Mutating an antibody Fv against a Shewanella algae protein

The target is a DUF6892 domain-containing protein from Shewanella algae.

Target sequence: MNSFKDFGLKLLVIEELMYRQDSLSPKFSLAEFAAEYCGGEIERNDAGEIPQVIDFYQALDIADTELAKVTELYQDDGLSGGAEVYYNINPYWDPGCGDSILAVKDIAAEDLSLLPNLKLITTTDLNNLSAGFIAAAEKRGVKVIEE

Starting Fv, with heavy chain (HC) and light chain (LC) each numbered sequentially: VH: QVQLQQSDAELVKPGASVKISCKASGYNFRRYPVHWVKQKPEQGLEWIGYIISEAGILKYNEKFKGKATLTADKSSSTAYMQLNSLTSEDSAVYFCKMGEYHYWGQGTTLTVSS VL: DIVMTQSQKFMSTSLGNRVSVTCKASQNINDRLAWFQQKPGQSPKTLIYSATKRYSGVPDRFTGSGSGTDFTLTINNVQSEDLAEYFCQQALSNTYTFGGGTKLEIK

Co-folded model of the target and the binder:
Amino acid sequence: MNSFKDFGLKLLVIEELMYRQDSLSPKFSLAEFAAEYCGGEIERNDAGEIPQVIDFYQALDIADTELAKVTELYQDDGLSGGAEVYYNINPYWDPGCGDSILAVKDIAAEDLSLLPNLKLITTTDLNNLSAGFIAAAEKRGVKVIEE
Amino acid sequence: QVQLQQSDAELVKPGASVKISCKASGYNFRRYPVHWVKQKPEQGLEWIGYIISEAGILKYNEKFKGKATLTADKSSSTAYMQLNSLTSEDSAVYFCKMGEYHYWGQGTTLTVSS
Amino acid sequence: DIVMTQSQKFMSTSLGNRVSVTCKASQNINDRLAWFQQKPGQSPKTLIYSATKRYSGVPDRFTGSGSGTDFTLTINNVQSEDLAEYFCQQALSNTYTFGGGTKLEIK
């Protein structure tokens, strides 16, 4: 089973496969979660996040055949609603406030071998990608750009 | 550039109902909570509840269950709060606000006068 | 409900001074506290979130401190435009509560 060392990078992979490509199942929907599991009531941890959503994404096992479908990753943390994974984890997130769950850290460099066909990473804010990760991605021929 | 524009002041009689609107622009209205807050003249603030219209998530302060009903129209990016069975204790300025900490509407003054 | 207490209802100061507005929570709320400024006739505006973090565009003369149950908003080098009422709010639970407010007057 493939195990990501960096949760931030895993979230970008889930965003690409589950929401952009619509190829990874089961698909998480906050509306369905709220309706079926919580009866419309949501519990939050000390950081304001929904732990059950974090646990769902952390527990996902993504097969090598699915990981091979990843050719690009897009990290969007803007006011326009951003990535689905970030929204589902914390729909209470306030624009203009810092959010560490978005960050892709140095350890994610070790996860790049899980993504053999990755060619492009696009972000809306380079500060959400560590310098060490960017360097490792570029060394592997992955283009990293800021929009 | 986030804007929350509330409906005009209301003067109503006891026992009536009123529906206050909050039209949003400059952000993804459907995905973020719209909160409602009551401020009585020369008094503090009380949180009424919130709605996240896309996810269908509602939460009310227990004090306001039965008094307030929160709805939203996704197509017009407008949140609504209906207040029922009005009394003089409902006379206040009512604010909508985006998120936990963010932008506030300009307020809607409700006067309940016999 | 979590009770938020601002023990000083009124404070008076002079331009350039340093003032501190305090807020006490009835239970531990970690850092889930915000400070708002409300000028006369206006809606509240956010100054501080997560107890210590300045909201975008807020001057650095506004600082927040504290965690747990005791919180302080400090205004350094008070300006005439700081004439306002200041409220704290807890956001630990999904049942939000506010302090009673502190009105700052400038002599």

Every structure described here, and every gain, loss or lack of change in binding, is a computed estimate rather than a measurement.

The first design applies HC N28A to the starting Fv, which serves as the template. This CDR-H1 asparagine has no steady contact with the target. Predicted binding is essentially unchanged. The alanine finds no partner either, and although HC M98 loses its packing on target P95 and LC R32 its hydrogen bond to the backbone of target D46, neither loss appears costly. The mutation is not kept.

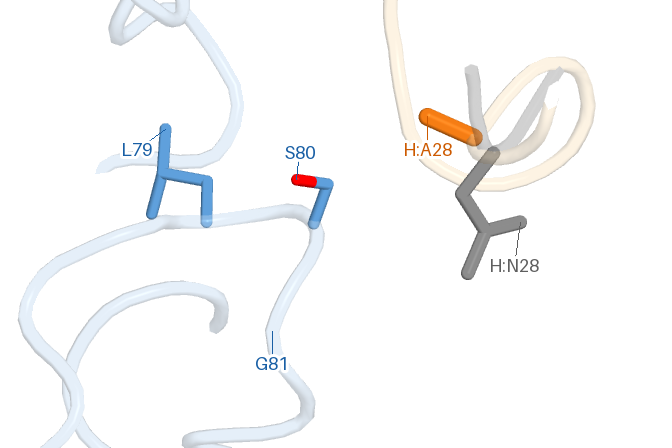
HC N28A is shown near target L79, S80 and G81, with the old side chain in gray, the new one in orange and target residues in blue. Only one of the repeated predictions is pictured each time, with dashes for its possible hydrogen bonds; only those that persist from model to model count as bonds in the text.

The next design combines HC R31W and HC Y50Q. In CDR-H1, R31 forms a salt bridge with target E84, packs on target Y87 and hydrogen-bonds to it through its backbone. In CDR-H2, Y50 both stacks against and hydrogen-bonds to target Y92. Predicted binding is far weaker, and the complex cannot be modelled reliably. Tryptophan lacks the charge to pair with E84 and glutamine lacks a ring to lay against Y92, so either could be responsible.

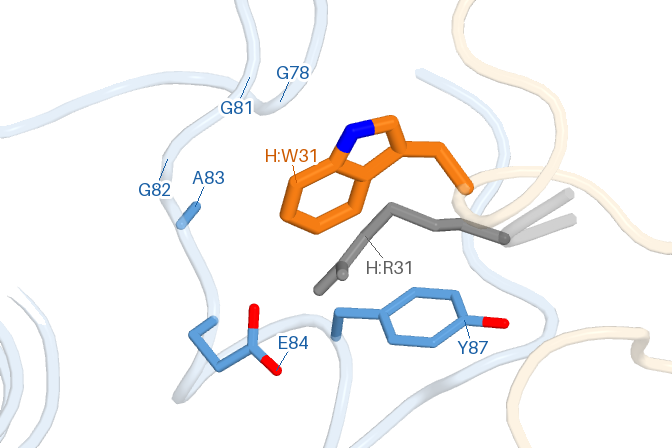
HC R31W is shown with target G81, E84, Y87 and neighboring residues.

HC I57Y is tried alongside LC Y55F. HC I57, in CDR-H2, rests on a hydrophobic patch made of target L30, A34 and I42, while LC Y55, in CDR-L2, only grazes target P95. This pair gives much weaker predicted binding, with no trustworthy pose. A tyrosine may be too large for the space the isoleucine fills, but the loss of the LC hydroxyl cannot be ruled out as a cause.

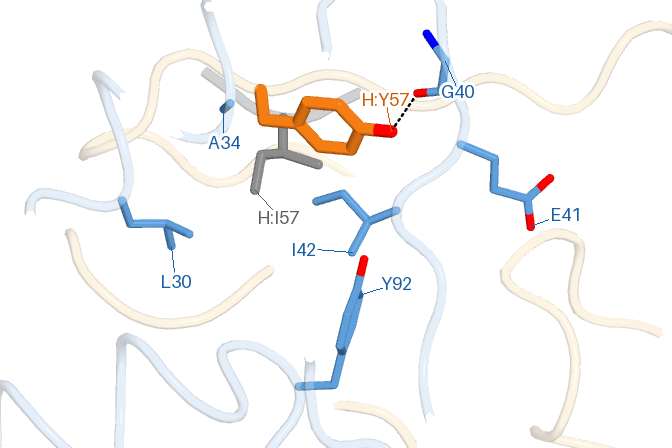
HC I57Y is shown with target L30, A34, I42 and nearby residues.

Next come HC A55Y and HC H102V. The small CDR-H2 alanine touches target L30. The CDR-H3 histidine lies against target D94 and P95 and hydrogen-bonds to the P95 backbone. Predicted binding is weaker. The new tyrosine reaches target L30, A31 and Y87, and the valine packs on target C97 and makes a backbone hydrogen bond to D94. Other contacts shift too, including the loss of HC I52 packing on target P91. The larger ring may disturb how CDR-H2 sits, though the valine could share the blame.

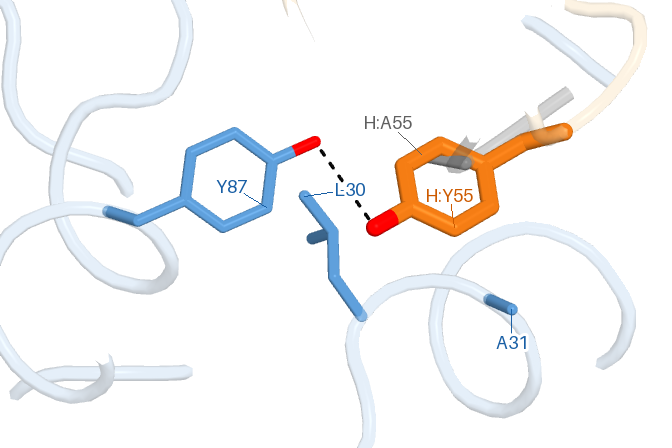
HC A55Y is shown with target L30, A31 and Y87.

Another design pairs HC N28D with LC R32H. HC N28 has no regular partner, whereas LC R32, in CDR-L1, hydrogen-bonds to the backbone of target D46 and sits close to the like charge of target R44. Predicted binding stays about the same, and the template stands. The aspartate makes no steady contact, and the histidine preserves the bond to D46. Removing the apparent repulsion brings no net benefit here, so it may be a minor one.

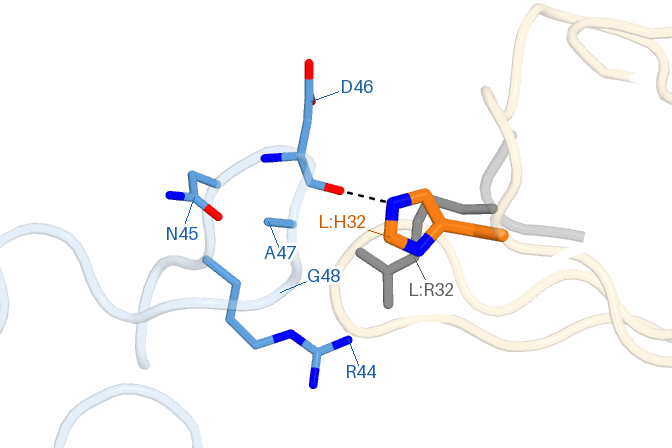
LC R32H is shown beside the target loop from R44 to G48, including D46.

HC R31F is then tested alone, replacing the arginine that engages target E84 and Y87. The result is far weaker predicted binding and no dependable model of the complex. This time the effect belongs to a single position. Phenylalanine, like tryptophan before it, offers a ring but no positive charge, which suggests that this target helix needs the salt bridge, the flexible arginine shape, or both.

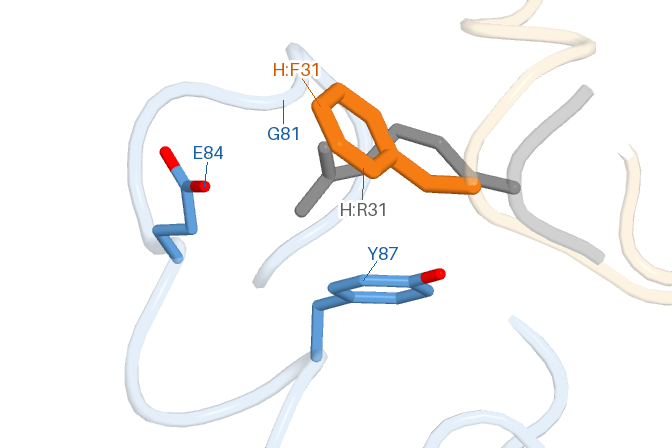
HC R31F is shown with target G81, E84 and Y87.

HC N28I and HC A55F change the unengaged CDR-H1 asparagine and the alanine that touches target L30. Together they make predicted binding weaker. The isoleucine stays out of steady contact, while the phenylalanine spreads over target L30, A31 and Y87. HC I52 again comes off target P91, and HC I57 leaves L30 while gaining target G40. Both designs with a ring at HC 55 thus show similar disruption, hinting that its extra contacts come at its neighbors' expense.

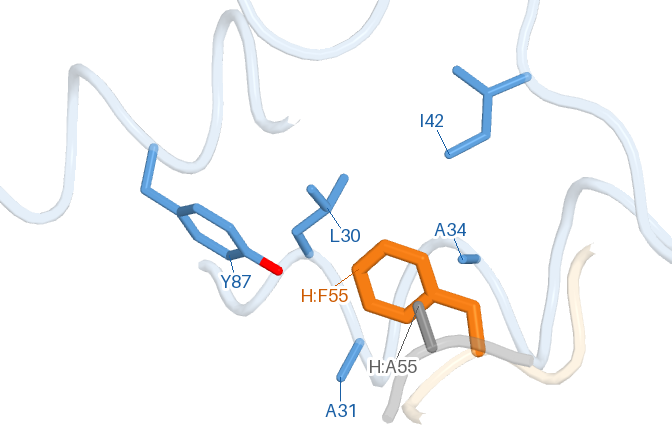
HC A55F is shown with target L30, A31, A34, I42 and Y87, with the old binder laid onto the new pose.

The following design carries HC K59D and HC Y101F. K59, in CDR-H2, makes a salt bridge with target E41. Y101, in CDR-H3, packs on target D94 and hydrogen-bonds to it through its backbone. There is no appreciable change in predicted binding, and neither mutation is adopted. The phenylalanine retains the backbone bond but not the packing, and the aspartate now places a negative charge near E41. Tolerating this reversal suggests that the salt bridge contributes little, unless the phenylalanine offsets its loss.

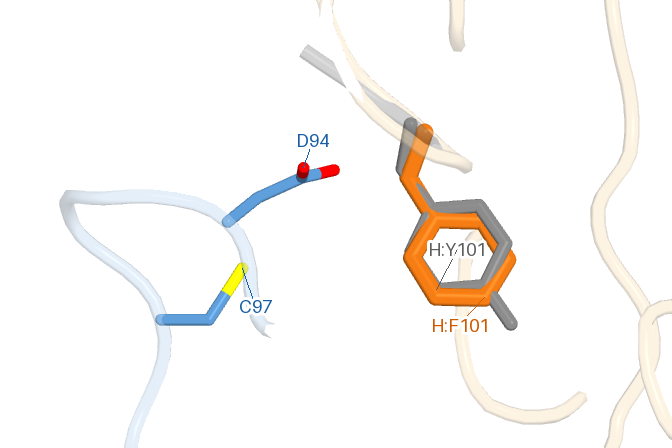
HC Y101F is shown with target D94 and C97.

HC Y32N and HC P33V alter adjacent CDR-H1 residues. The tyrosine only brushes target G78, L79, P91 and W93, and the proline packs on target Y92. Predicted binding is stronger, and this design becomes the template. The asparagine packs on target Y87 and hydrogen-bonds to the backbone of P91 and W93. The valine keeps the Y92 packing and adds a backbone-to-backbone hydrogen bond with P91, using an amide hydrogen that proline lacks. HC E100 and Y103 also gain bonds to the backbone of target Y92 and P95, respectively, although HC R31 loses its backbone bond to Y87. Better pairing with this loop's backbone probably explains the gain, which belongs to the two mutations jointly.

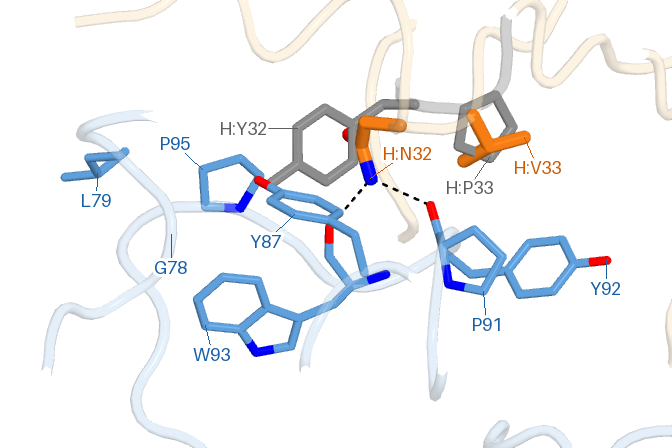
HC Y32N and P33V are shown with target Y87, P91, Y92, W93 and surrounding residues.

On this template, HC Y50W is combined with HC E100F. Y50 holds target Y92 by packing and a hydrogen bond. E100, in CDR-H3, forms a salt bridge with target R44, packs on Y92 and uses its backbone to bond with Y92 and target D94. Predicted binding becomes far weaker, and no reliable pose emerges. Losing the acidic partner of R44, losing the tyrosine hydroxyl, or crowding Y92 with bulky rings could each account for it.

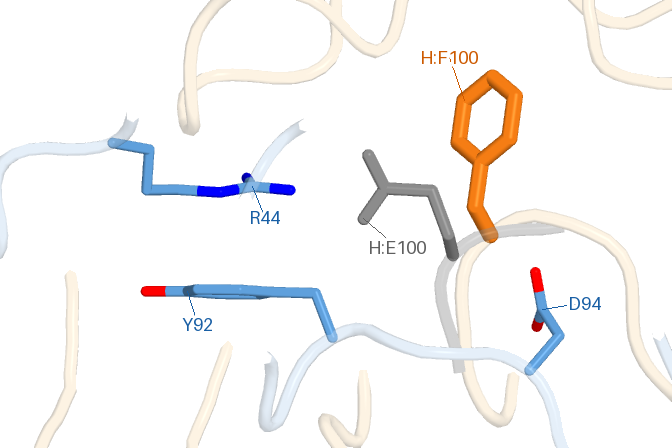
HC E100F is shown with target R44, Y92 and D94, with the variant laid onto the earlier design's pose.

HC Y50R and HC K59H replace the partners of target Y92 and E41, respectively. For this design, predicted binding is much weaker, and the binder's placement is uncertain. Since HC 59 tolerated an aspartate earlier, the arginine is the likelier cause: it removes the ring from Y92 and brings positive charge near target R44. Still, HC Y50 has only been changed in company, so its importance remains an inference.

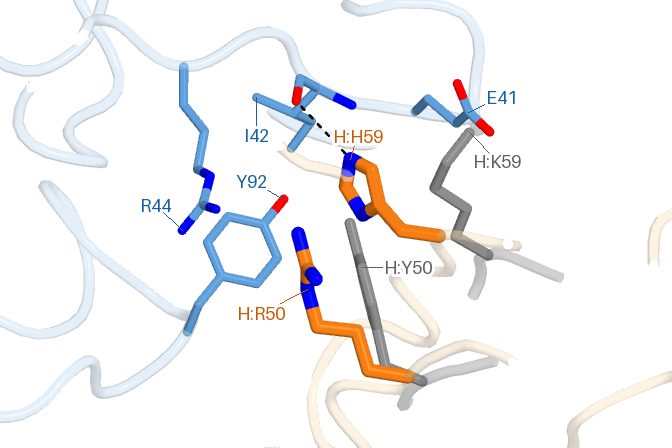
HC Y50R and K59H are shown with target E41, I42, R44 and Y92.

Next, HC I52V accompanies LC L92V. The CDR-H2 isoleucine packs on target P91 and Y92, while the CDR-L3 leucine has no lasting target contact. Weaker predicted binding follows. HC V52 still touches P91 but no longer reaches target Y92, and HC E100 also stops packing on that ring. LC V92 remains unengaged. The shorter HC side chain plausibly loosens the fit around target Y92, though it is not tested alone.

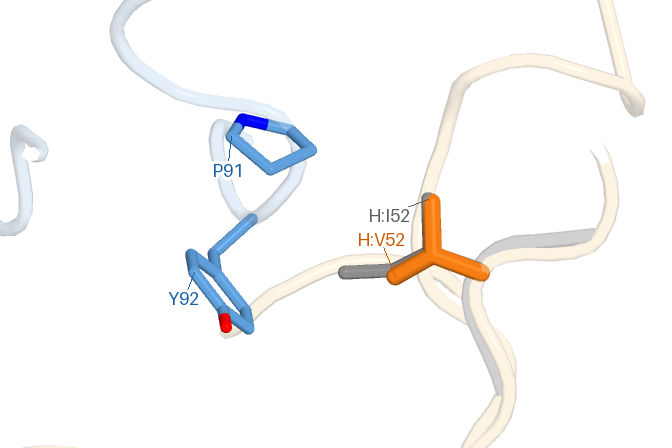
HC I52V is shown with target P91 and Y92.

HC G99R and HC H102Y both lie in CDR-H3. The glycine lightly contacts target Y92, W93 and D94, and in this template the histidine makes a backbone hydrogen bond to D94. Predicted binding comes out weaker. The arginine forms a salt bridge with D94, packs on D94 and P95 and bonds to the W93 backbone, while the tyrosine bonds to the P95 backbone. However, the pose shifts, and HC N32 and V33 lose their hydrogen bonds to the target backbone. The added bulk seems to trade away bonds worth more than the new ones.

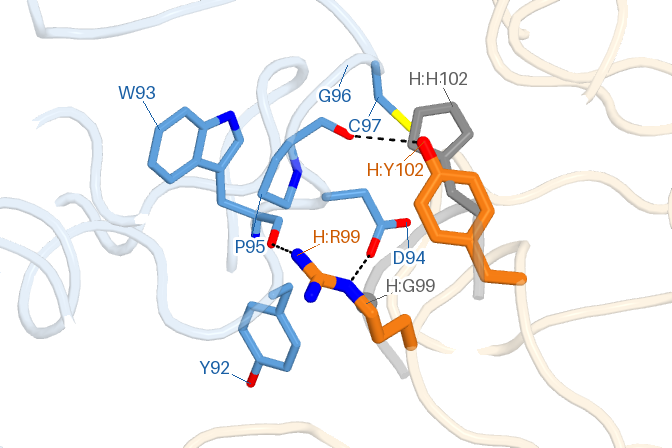
HC G99R and H102Y are shown with the target loop from Y92 to C97, including D94 and P95.

HC N28A returns, now with LC L92R. In the current template HC N28 packs on target Y87, and LC L92 has no steady partner. Predicted binding is stronger, so both mutations enter the template. The alanine only skims target G78 and Y87, while the arginine forms a salt bridge with target D46. That new charge pair is the likelier source of the gain, but the earlier neutral result for N28A came on a different template, so the alanine may contribute.

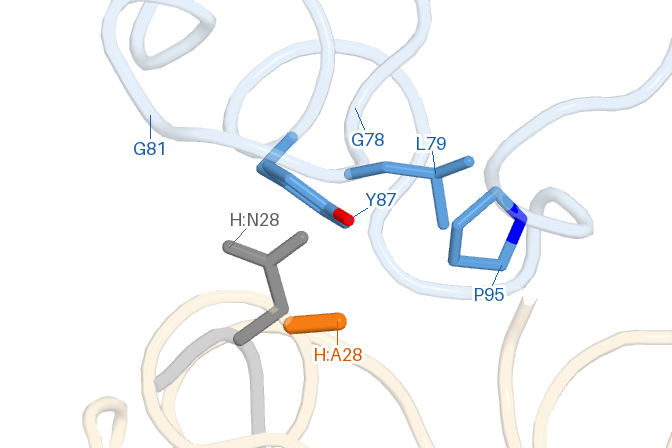
HC N28A is shown with target G78, L79, G81, Y87 and P95.

LC Y96L replaces a CDR-L3 tyrosine that hydrogen-bonds to target R44. With this single mutation predicted binding is stronger, and it is carried forward. The leucine has no steady target contact, but LC S93 gains a backbone hydrogen bond to R44, LC N94 gains a hydrogen bond to target Y92, and HC Y27 packs on target S80. Removing the ring may let CDR-L3 settle more favorably, so the benefit appears indirect.

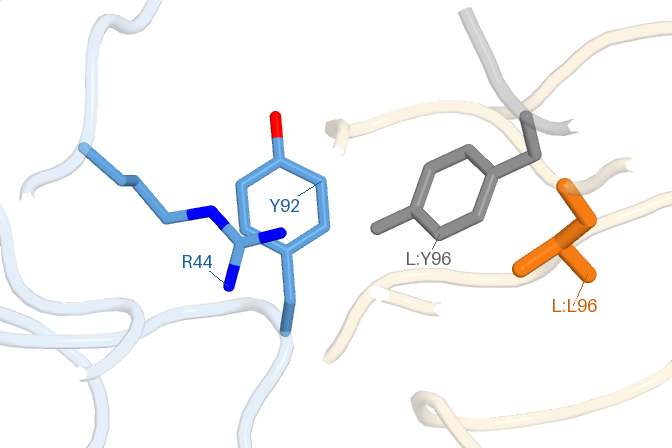
LC Y96L is shown with target R44 and Y92.

The best design overall carries HC N28A, Y32N and P33V with LC L92R and Y96L. Its predicted binding is far stronger than that of the starting Fv, and its interface is modelled with confidence.

Its sequence is: VH: QVQLQQSDAELVKPGASVKISCKASGYAFRRNVVHWVKQKPEQGLEWIGYIISEAGILKYNEKFKGKATLTADKSSSTAYMQLNSLTSEDSAVYFCKMGEYHYWGQGTTLTVSS VL: DIVMTQSQKFMSTSLGNRVSVTCKASQNINDRLAWFQQKPGQSPKTLIYSATKRYSGVPDRFTGSGSGTDFTLTINNVQSEDLAEYFCQQARSNTLTFGGGTKLEIK

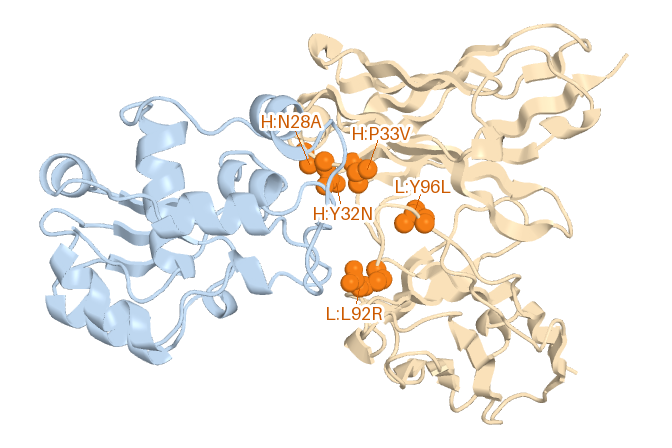
The whole final complex is shown with the target in pale blue, the binder in pale orange and side chains that differ from the start as orange spheres.

For this target, the predictions favor a close fit to the loop from P91 to C97. That means a small polar residue at HC 32 and a backbone donor such as valine at HC 33, tyrosine at HC 50 and isoleucine at HC 52 around target Y92, and CDR-H3 backbone bonds to target D94. They also favor arginine at HC 31 opposite target E84, most clearly, along with glutamate at HC 100 opposite R44 and arginine at LC 92 opposite D46. The target's hydrophobic patch at L30, A34 and I42 appears suited to alanine at HC 55 and isoleucine at HC 57, and leucine is preferred to tyrosine at LC 96.

HC 28, HC 59 and LC 32 look more forgiving. The predictions argue against aromatic rings at HC 31 and, less directly, at HC 55, 57 and 100, as well as against replacing HC Y50, shortening HC I52 or enlarging HC G99. Extra contacts seem worthwhile only when the existing fit to the target loop survives.